The target is a DUF4911 domain-containing protein from Humidesulfovibrio.

Target sequence: MRSVRMYVRLPRAQVALFRFLLEACEGLALFTSLGSDADGREVLCLRCAPGAEAELRAFLSRARGECGAEMLGCGERCAAPARR

Starting antibody Fv, numbered sequentially along each chain, with HC and LC marking its heavy- and light-chain residues: VH: DVQLQESGPSLVKPSQTLSLTCSVTGDSISSRSWSWIRKFPGNRLEYMGYVDYDGGSGYNPSLKSRISITRDTSKNQYYLDLNSVTTEDTATYYCANGATSYWGQGTLVTVSA VL: DIVLTQSPATLSVTPGNSVSLSCRASQSIGSFLHWYQQKSHESPRLLIKAASTRLSGIPSRFSGSGSGTDFTLSINSVETEDFGMYFCQQIYSIHFTFGGGTKLEIK

Here is the predicted structure of the unmutated complex.
């Protein structure tokens, strides 16, 4: 089984907090920024092992409240954020 | 392999600033977050704060405006400054990565007149 | 702040016997809890992440369980090298508080 990918969007100012919280979960997921839009929101790609998917979803539920992280749907995953 | 090493004075007088350095090898400090933790006599651990990959910091509210955590990416080091210390700040100070899965050896700092 | 209460404060055990160490959180933290071991004159070592996931190189006699507010570290057939301090840490919200610790000592 290949890695699971999830895409999230959040205010750019909250990205450092999001990364810190994810790092604290020790090896839960790989973190890649796909860029920021003109409205100061950033899109991130998270990759985890298939067995960690439930844990990653729990993390993202917490991160929605802590960081304003919003999971993106399929159409949103296919669209790159606007570049500045 | 990532290694962390604390350095600084072992004795600080009350009201002075406690300043410690963490030297990191085996990883770039700009690629992740880094933490300071201390252990008091009696084995109580306290998370003090962190510096993130952008150089921003977050601090334990119990330390209020007394604490500063900064970094120097050119030296691959990050720092703890704790102002206005009292004898209650006597502890072993550890640096660690953001996940607190890699810890330095710890350095005992005694605050005494 | 999220308070973690560890019990017992001291646990005396004969090598070969099994023990369970408790950590209770003041609010639900899901599975966002780490377990550490600290032997005399050493730095803490991360044993268990995310309540139940053993790190590489940690002996299989260590296991973690629980979620929400009640967490347990179990050591099956304690060995002499296992004596020392054990701490839980919440990684649910910033300033990742630690429990007060359990001292595991020889009976």
């Amino acid at each position: 089984m290949r890695s699971v990918r999830m895409y999230v969007r959040l205010p750019r100012a909250q990205v450092a907090l999001f990364r810190f919280l994810l790092e604290a979960c020790e090896g839960l997921a790989l973190f890649t920024s796909l860029g920021s839009d003109a409205d100061g929101r950033e899109v991130l790609c998270l990759r985890c092992a298939p067995g960690a998917e439930a844990e990653l979803r729990a993390f993202l539920s917490r991160a929605r409240g802590e960081c304003g992280a919003e999971m993106l749907g399929c159409g949103e995953r296919c669209a790159a954020p606007a570049r500045r | 392999d990532v290694q962390l090493q604390e350095s600084g004075p072992s004795l600080v007088k009350p009201s002075q600033t406690l300043s410690l350095t963490c030297s990191v090898t085996g990883d770039s400090i700009s690629s992740r977050s880094w933490s300071w933790i201390r252990k008091f006599p009696g084995n109580r651990l306290e998370y003090m704060g962190y510096v993130d990959y952008d150089g921003g910091s977050g601090y334990n509210p119990s330390l209020k405006s007394r604490i500063s955590i900064t970094r120097d990416t050119s030296k691959n080091q990050y720092y703890l400054d704790l102002n206005s210390v009292t004898t209650e700040d006597t502890a072993t100070y550890y640096c660690a990565n953001g996940a607190t899965s890699y810890w330095g050896q710890g350095t005992l700092v005694t605050v005494s007149a | 702040d999220i308070v973690l209460t560890q019990s017992p404060a001291t646990l005396s055990v004969t090598p070969g016997n099994s023990v369970s160490l408790s950590c209770r959180a003041s609010q639900s933290i899901g599975s966002f809890l780490h377990w550490y071991q600290q032997k005399s004159h050493e730095s803490p070592r991360l044993l268990i992440k995310a309540a139940s996931t053993r790190l590489s190189g940690i002996p299989s006699r260590f296991s973690g369980s629980g979620s929400g507010t009640d967490f347990t570290l179990s050591i099956n057939s304690v060995e002499t090298e296992d004596f020392g301090m054990y701490f839980c840490q919440q990684i649910y919200s910033i300033h990742f508080t630690f429990g007060g610790g359990t001292k595991l000592e020889i009976k």

All structures and outcomes described here are computed predictions, and none has been tested experimentally.

## Mutant 1

The first mutant combines HC S33K and HC Y50Q. HC Ser33, in CDR-H1, hydrogen-bonds to the target's Glu23 and lies against its Phe20, which HC Tyr50 in CDR-H2 also contacts. The predicted effect is strongly unfavorable for binding, and the starting design remains the running best. No reliable complex emerges, so any explanation is tentative: lysine may crowd a site suited to serine, while glutamine removes an aromatic partner for Phe20.

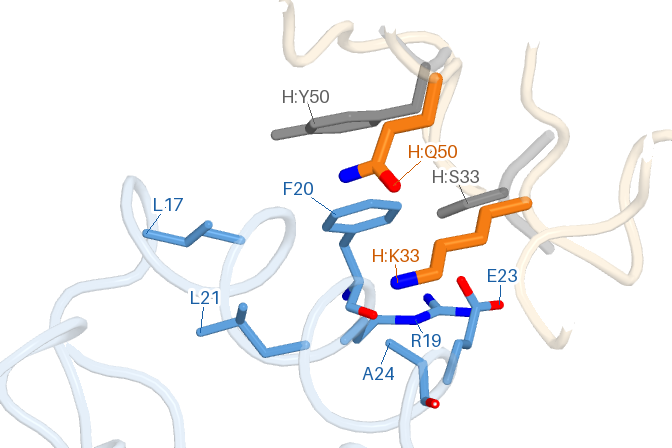
HC S33K and Y50Q overlaid on the earlier pose near target Phe20 and Glu23, with old side chains gray, new ones orange and target residues blue. Each close-up shows one of several predicted models, with close polar atoms joined by dashes; only those that persist from model to model count as bonds in the text.

## Mutant 2

HC R32M replaces an arginine that grazes target Glu23, and HC Y50F removes the hydroxyl from the ring beside target Phe20. Together they are predicted to weaken the interaction greatly. The mutant cannot be placed with confidence, leaving open whether the lost charge or the lost hydroxyl matters.

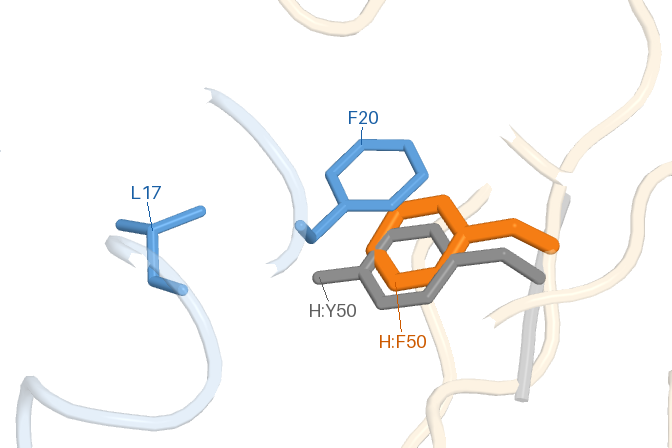
HC Y50F beside target Leu17 and Phe20.

## Mutant 3

The edits are HC Y50W, Y53E and A99H, with LC F96V. On the target, HC Tyr50 contacts Phe20, HC Tyr53 covers Ala16 and Arg19, HC Ala99 meets Glu26, and LC Phe96 rests on Phe20, Leu21 and Ala24. Put simply, this binder is expected to stick far less tightly. Its pose is uncertain, although reshaping so much of the aromatic surface plausibly spoils the fit.

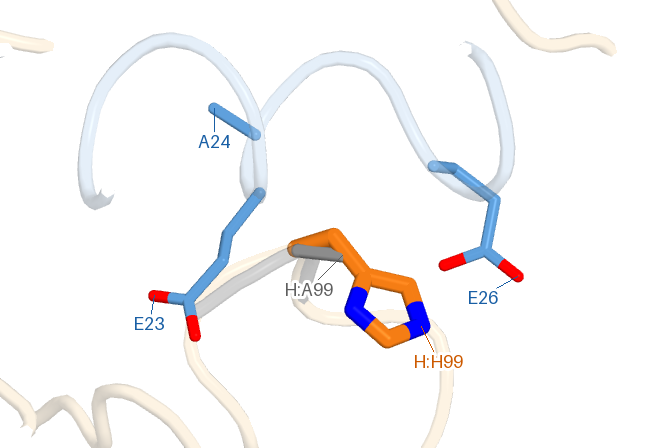
HC A99H superimposed on the earlier pose near target Glu23, Ala24 and Glu26.

## Mutant 4

This mutant carries HC S30T, A99G and S101R, with LC I94S. In CDR-H3, HC Ala99 lies against target Glu26 and HC Ser101 hydrogen-bonds to it. HC Ser30 makes no lasting contact, and LC Ile94 brushes target Leu17 and Leu21. Predicted binding improves, and all four edits enter the running best.

HC Arg101 now lies along Glu26 and forms a salt bridge with it, while HC Gly99 only skims target Glu23 and Ala24. HC Thr30 and LC Ser94 contribute little contact, and LC Phe96 loses target Leu21. The new charge pair is a likely source of the gain, though no edit is tested alone.

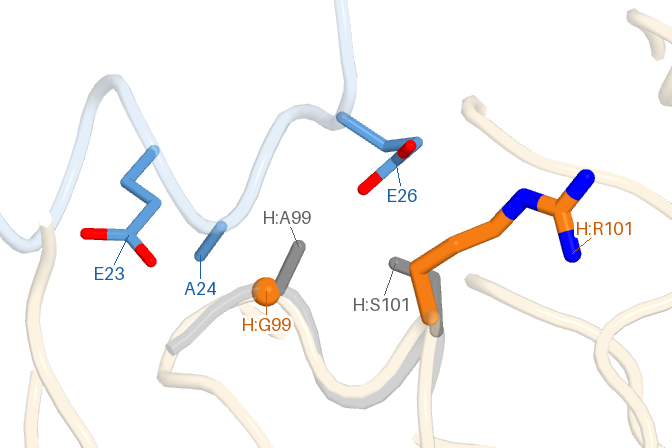
HC A99G and S101R with target Glu23, Ala24 and Glu26.

## Mutant 5

HC D54N neutralizes an aspartate at the margin of target Ala16, and LC F96L replaces a CDR-L3 ring resting on target Phe20 and Ala24. The predicted effect is favorable, so both edits are carried forward.

HC Asn54 has no steady partner. LC Leu96 retains Phe20, LC Ser94 now reaches it too, and LC His34 gains contact with target Cys25. The smaller hydrophobic side chain may let its neighbors settle closer, but the removed charge could also contribute.

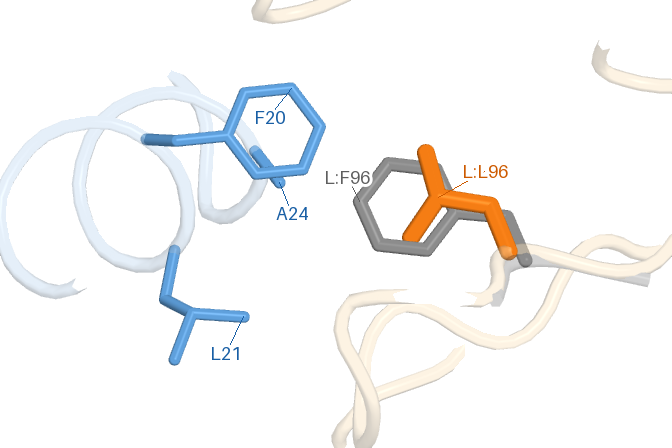
LC F96L beside target Phe20, Leu21 and Ala24.

## Mutant 6

LC H34M and Y92D come next. LC His34 hydrogen-bonds to the backbone of target Ala24 and touches Cys25, while LC Tyr92 lies against target Arg62 and bonds to it through its own backbone. The modelled interaction is much weaker, and the running best stands.

LC Met34 scarcely reaches target Ala24 and Glu26. LC Asp92 gains a salt bridge to Arg62 but loses the backbone bond. An exposed ion pair apparently cannot repay the lost hydrogen bonds.

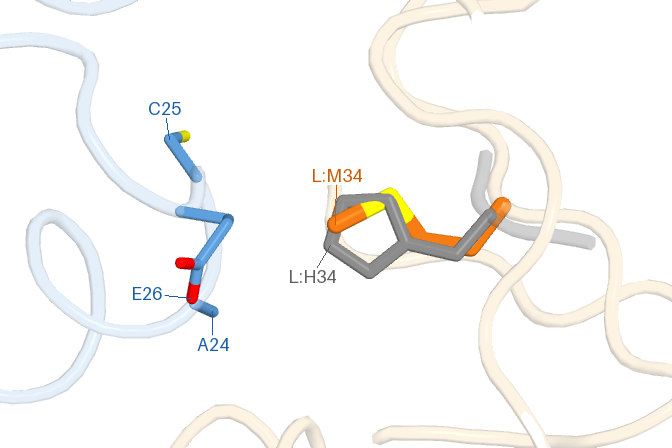
LC H34M near target Ala24, Cys25 and Glu26.

## Mutant 7

HC S33R and Y50W enlarge the serine bonded to target Glu23 and the tyrosine against target Phe20. The binder is predicted to hold on far less tightly.

HC Arg33 leans on Phe20 instead of pairing with Glu23, and HC Trp50 makes no stable contact. HC Asn97 picks up a bond to Glu23, but HC Tyr47, HC Asp52 and LC His34 lose their packing on target Phe20, Ala16 and Cys25, respectively. Added bulk probably unsettles the whole site.

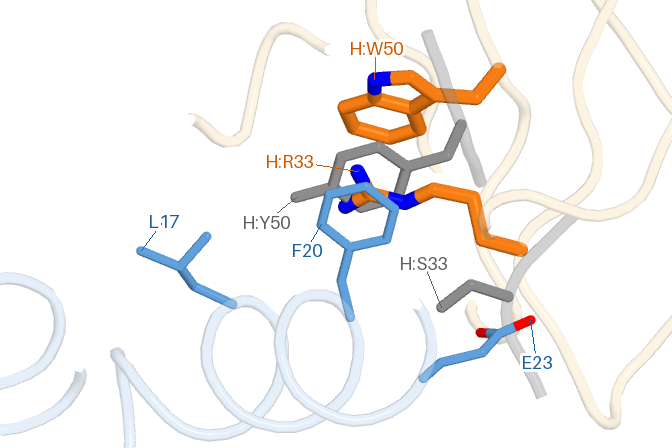
HC S33R and Y50W with target Leu17, Phe20 and Glu23.

## Mutant 8

HC R101H accompanies LC I91D, Y92M and S94R. In order, the original residues contact the target at Glu26, at Ala24 and Cys25, at Arg62, and at Phe20. Computed binding declines sharply, with no dependable pose. Placing charges against nonpolar surface at LC 91 and 94 may be costly, as may losing the arginine beside Glu26.

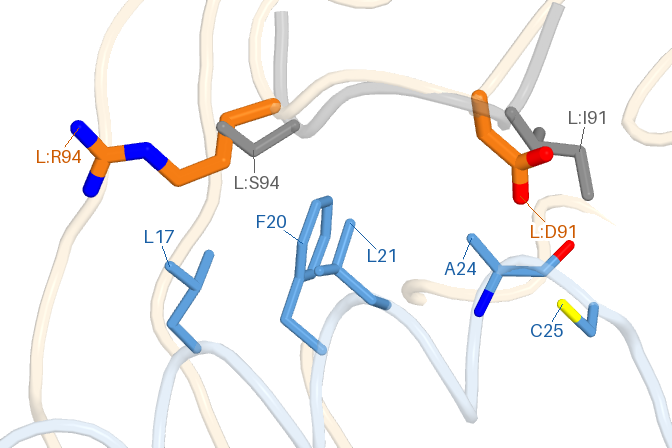
LC I91D and S94R overlaid on the earlier pose near target Phe20, Leu21, Ala24 and Cys25.

## Mutant 9

HC S33K and Y50L again alter partners of target Glu23 and Phe20. They come with LC F32R, at a CDR-L1 ring covering target Cys25, Ala58 and Phe59, and LC S93I, at a serine grazing target Leu21 and Arg62. The predicted effect is highly unfavorable. The binding geometry is unresolved, but arginine seems ill suited to a hydrophobic patch bordered by the positive Arg62.

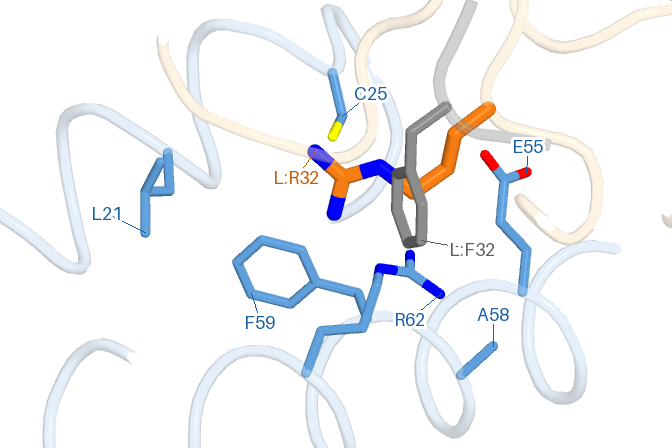
LC F32R among target Cys25, Glu55, Ala58, Phe59 and Arg62.

## Mutant 10

LC A50R lengthens a CDR-L2 residue that only just reaches target Glu55, and LC S94A removes a hydroxyl beside target Phe20. The pair is predicted to strengthen the interaction, and the mutant becomes the running best.

LC Arg50 forms a salt bridge with Glu55, hydrogen-bonds to the backbone of target Cys25 and Glu26, and lies against Cys25 and Leu28. LC Ala94 keeps Phe20 and HC Ser33 regains it, while LC Leu46 loses Glu26. Arginine probably suits this site because it can serve both an acid and the carbonyls at a helix end, although the alanine may share the credit.

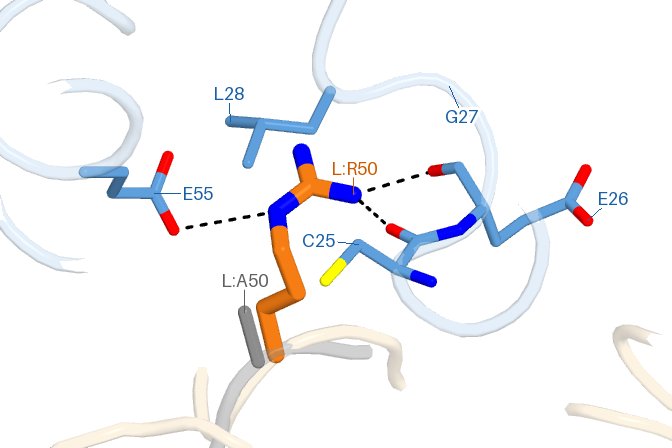
LC A50R with target Cys25, Glu26, Leu28 and Glu55.

## Mutant 11

HC S33D and G98N flank the same target residues: HC Ser33 contacts Phe20 and bonds to Glu23, while HC Gly98 lightly touches both. The binder is expected to stick less tightly, and the edits are dropped.

HC Asn98 gains packing on both residues and a bond to the Phe20 backbone. However, HC Asp33 keeps only its backbone bond and places a negative charge beside Glu23, and HC Asp52 loses target Ala16. Repulsion likely outweighs the added contacts.

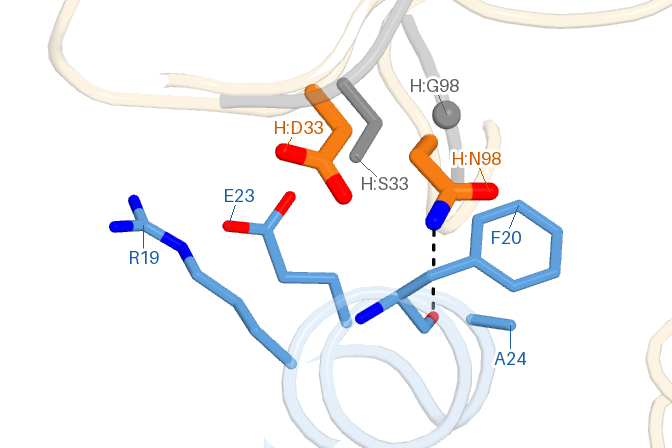
HC S33D and G98N near target Phe20 and Glu23.

## Mutant 12

HC G99D adds a side chain where glycine skims target Glu23 and Ala24. LC I91L alters a residue that rests on target Ala24 and Cys25 and bonds through its backbone to Arg62. Predicted binding falls steeply.

LC Leu91 preserves those contacts, whereas HC Asp99 presses against the like-charged target Glu26. LC Lys49 gains a salt bridge there, but HC Ser33 and LC Ala94 lose target Phe20. The aspartate is the likelier cause.

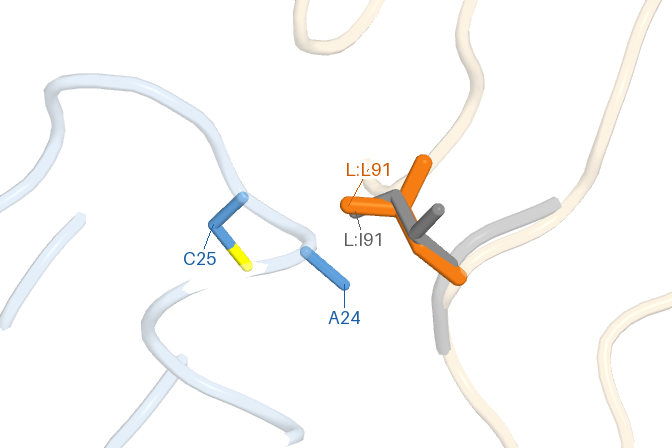
LC I91L against target Ala24 and Cys25.

## Mutant 13

LC H34G removes the histidine bonded to the backbone of target Ala24, and LC A94I restores the starting isoleucine beside target Phe20. The modelled effect is strongly unfavorable.

LC Gly34 has no persistent contact, and LC Ile94 meets target Leu17 instead. Phe20 also loses HC Ser33, HC Tyr47 and LC Leu96. As in mutant 6, the missing histidine bond may matter, and the larger isoleucine may hold Phe20 away from its partners.

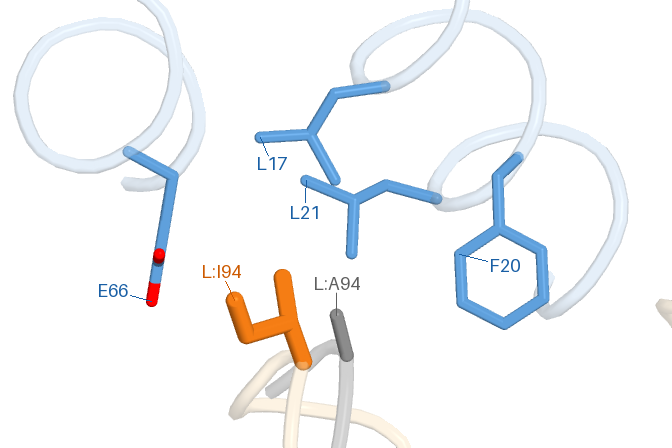
LC A94I with target Leu17, Phe20 and Leu21.

## Mutant 14

HC Y53W and G98D join LC I91E and L96N. On the target, HC Tyr53 covers Ala16 and Arg19, HC Gly98 borders Phe20 and Glu23, LC Ile91 meets Ala24, Cys25 and Arg62, and LC Leu96 contacts Phe20. The interaction is predicted to weaken markedly, and no trustworthy complex forms. An acid near Glu23 and polar groups at hydrophobic contacts are both plausible liabilities.

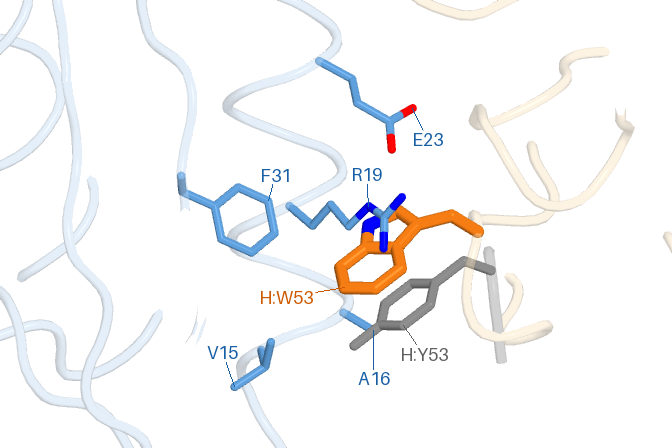
HC Y53W superimposed on the earlier pose near target Val15, Ala16 and Arg19.

## Mutant 15

HC Y50H, Y53N and G99N are combined with LC F32S. The tyrosines contact target Phe20 and the Ala16–Arg19 surface, the glycine skims target Glu23 and Ala24, and the phenylalanine covers target Cys25, Ala58 and Phe59. This binder is expected to stick much less tightly.

HC His50 retains Phe20, and HC Asn53 bonds to Arg19 but gives up Ala16. HC Asn99 meets target Glu26, which loses its packing with HC Arg101. LC Ser32 trades its hydrophobic patch for a bond to target Arg62. The new polar contacts seem a poor exchange for the aromatic packing.

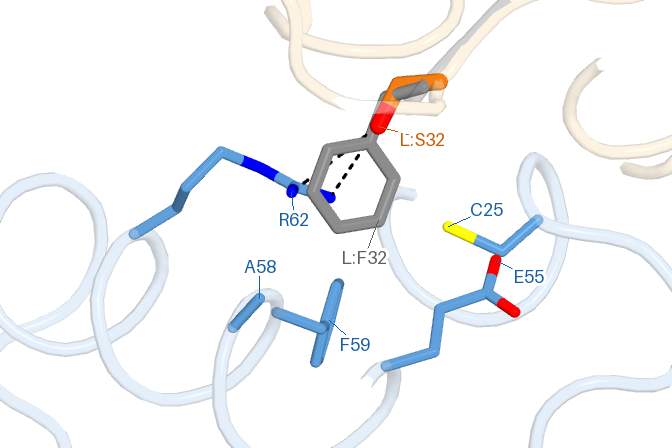
LC F32S near target Cys25, Ala58, Phe59 and Arg62.

## The best design and the target's preferences

Mutant 10 is the best overall, with a confidently modelled interface and far better predicted binding than the start. It carries HC S30T, D54N, A99G and S101R, and LC A50R, I94A and F96L.

Its sequence is: VH: DVQLQESGPSLVKPSQTLSLTCSVTGDSITSRSWSWIRKFPGNRLEYMGYVDYNGGSGYNPSLKSRISITRDTSKNQYYLDLNSVTTEDTATYYCANGGTRYWGQGTLVTVSA VL: DIVLTQSPATLSVTPGNSVSLSCRASQSIGSFLHWYQQKSHESPRLLIKRASTRLSGIPSRFSGSGSGTDFTLSINSVETEDFGMYFCQQIYSAHLTFGGGTKLEIK

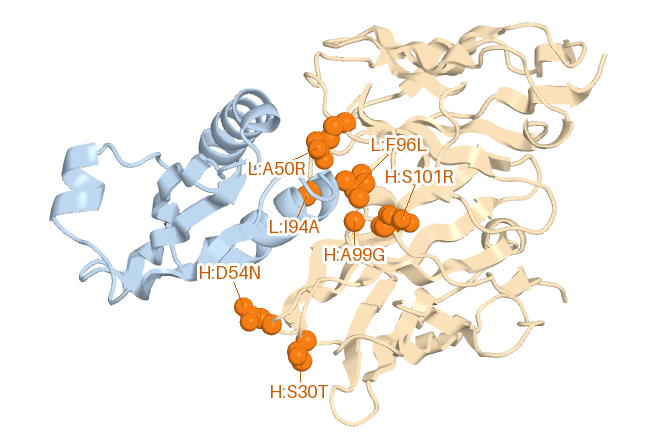
The final complex, with the target pale blue, the binder pale orange and side chains that differ from the start as orange spheres.

Because edits always come in groups, preferences at single positions remain inferences. The predictions favor enclosing target Phe20 with aromatic HC Tyr47 and Tyr50, aliphatic LC Leu96 and a small residue at LC 94. They favor hydrophobic cover elsewhere too: HC Tyr53 over target Ala16 and Arg19, LC Ile91 on target Ala24 and Cys25, and LC Phe32 on target Cys25, Ala58 and Phe59.

Among polar contacts, they favor a compact HC Ser33 for target Glu23, LC His34 for the target Ala24 backbone, and arginines at HC 101 and LC 50 for target Glu26 and Glu55. LC Lys49 also bonds to the Glu26 backbone, and the backbones of LC 91 and 92 hold target Arg62. The predictions disfavor acids near Glu23 or Glu26, long side chains at HC 33, and trading hydrophobic packing or backbone hydrogen bonds for exposed polar contacts.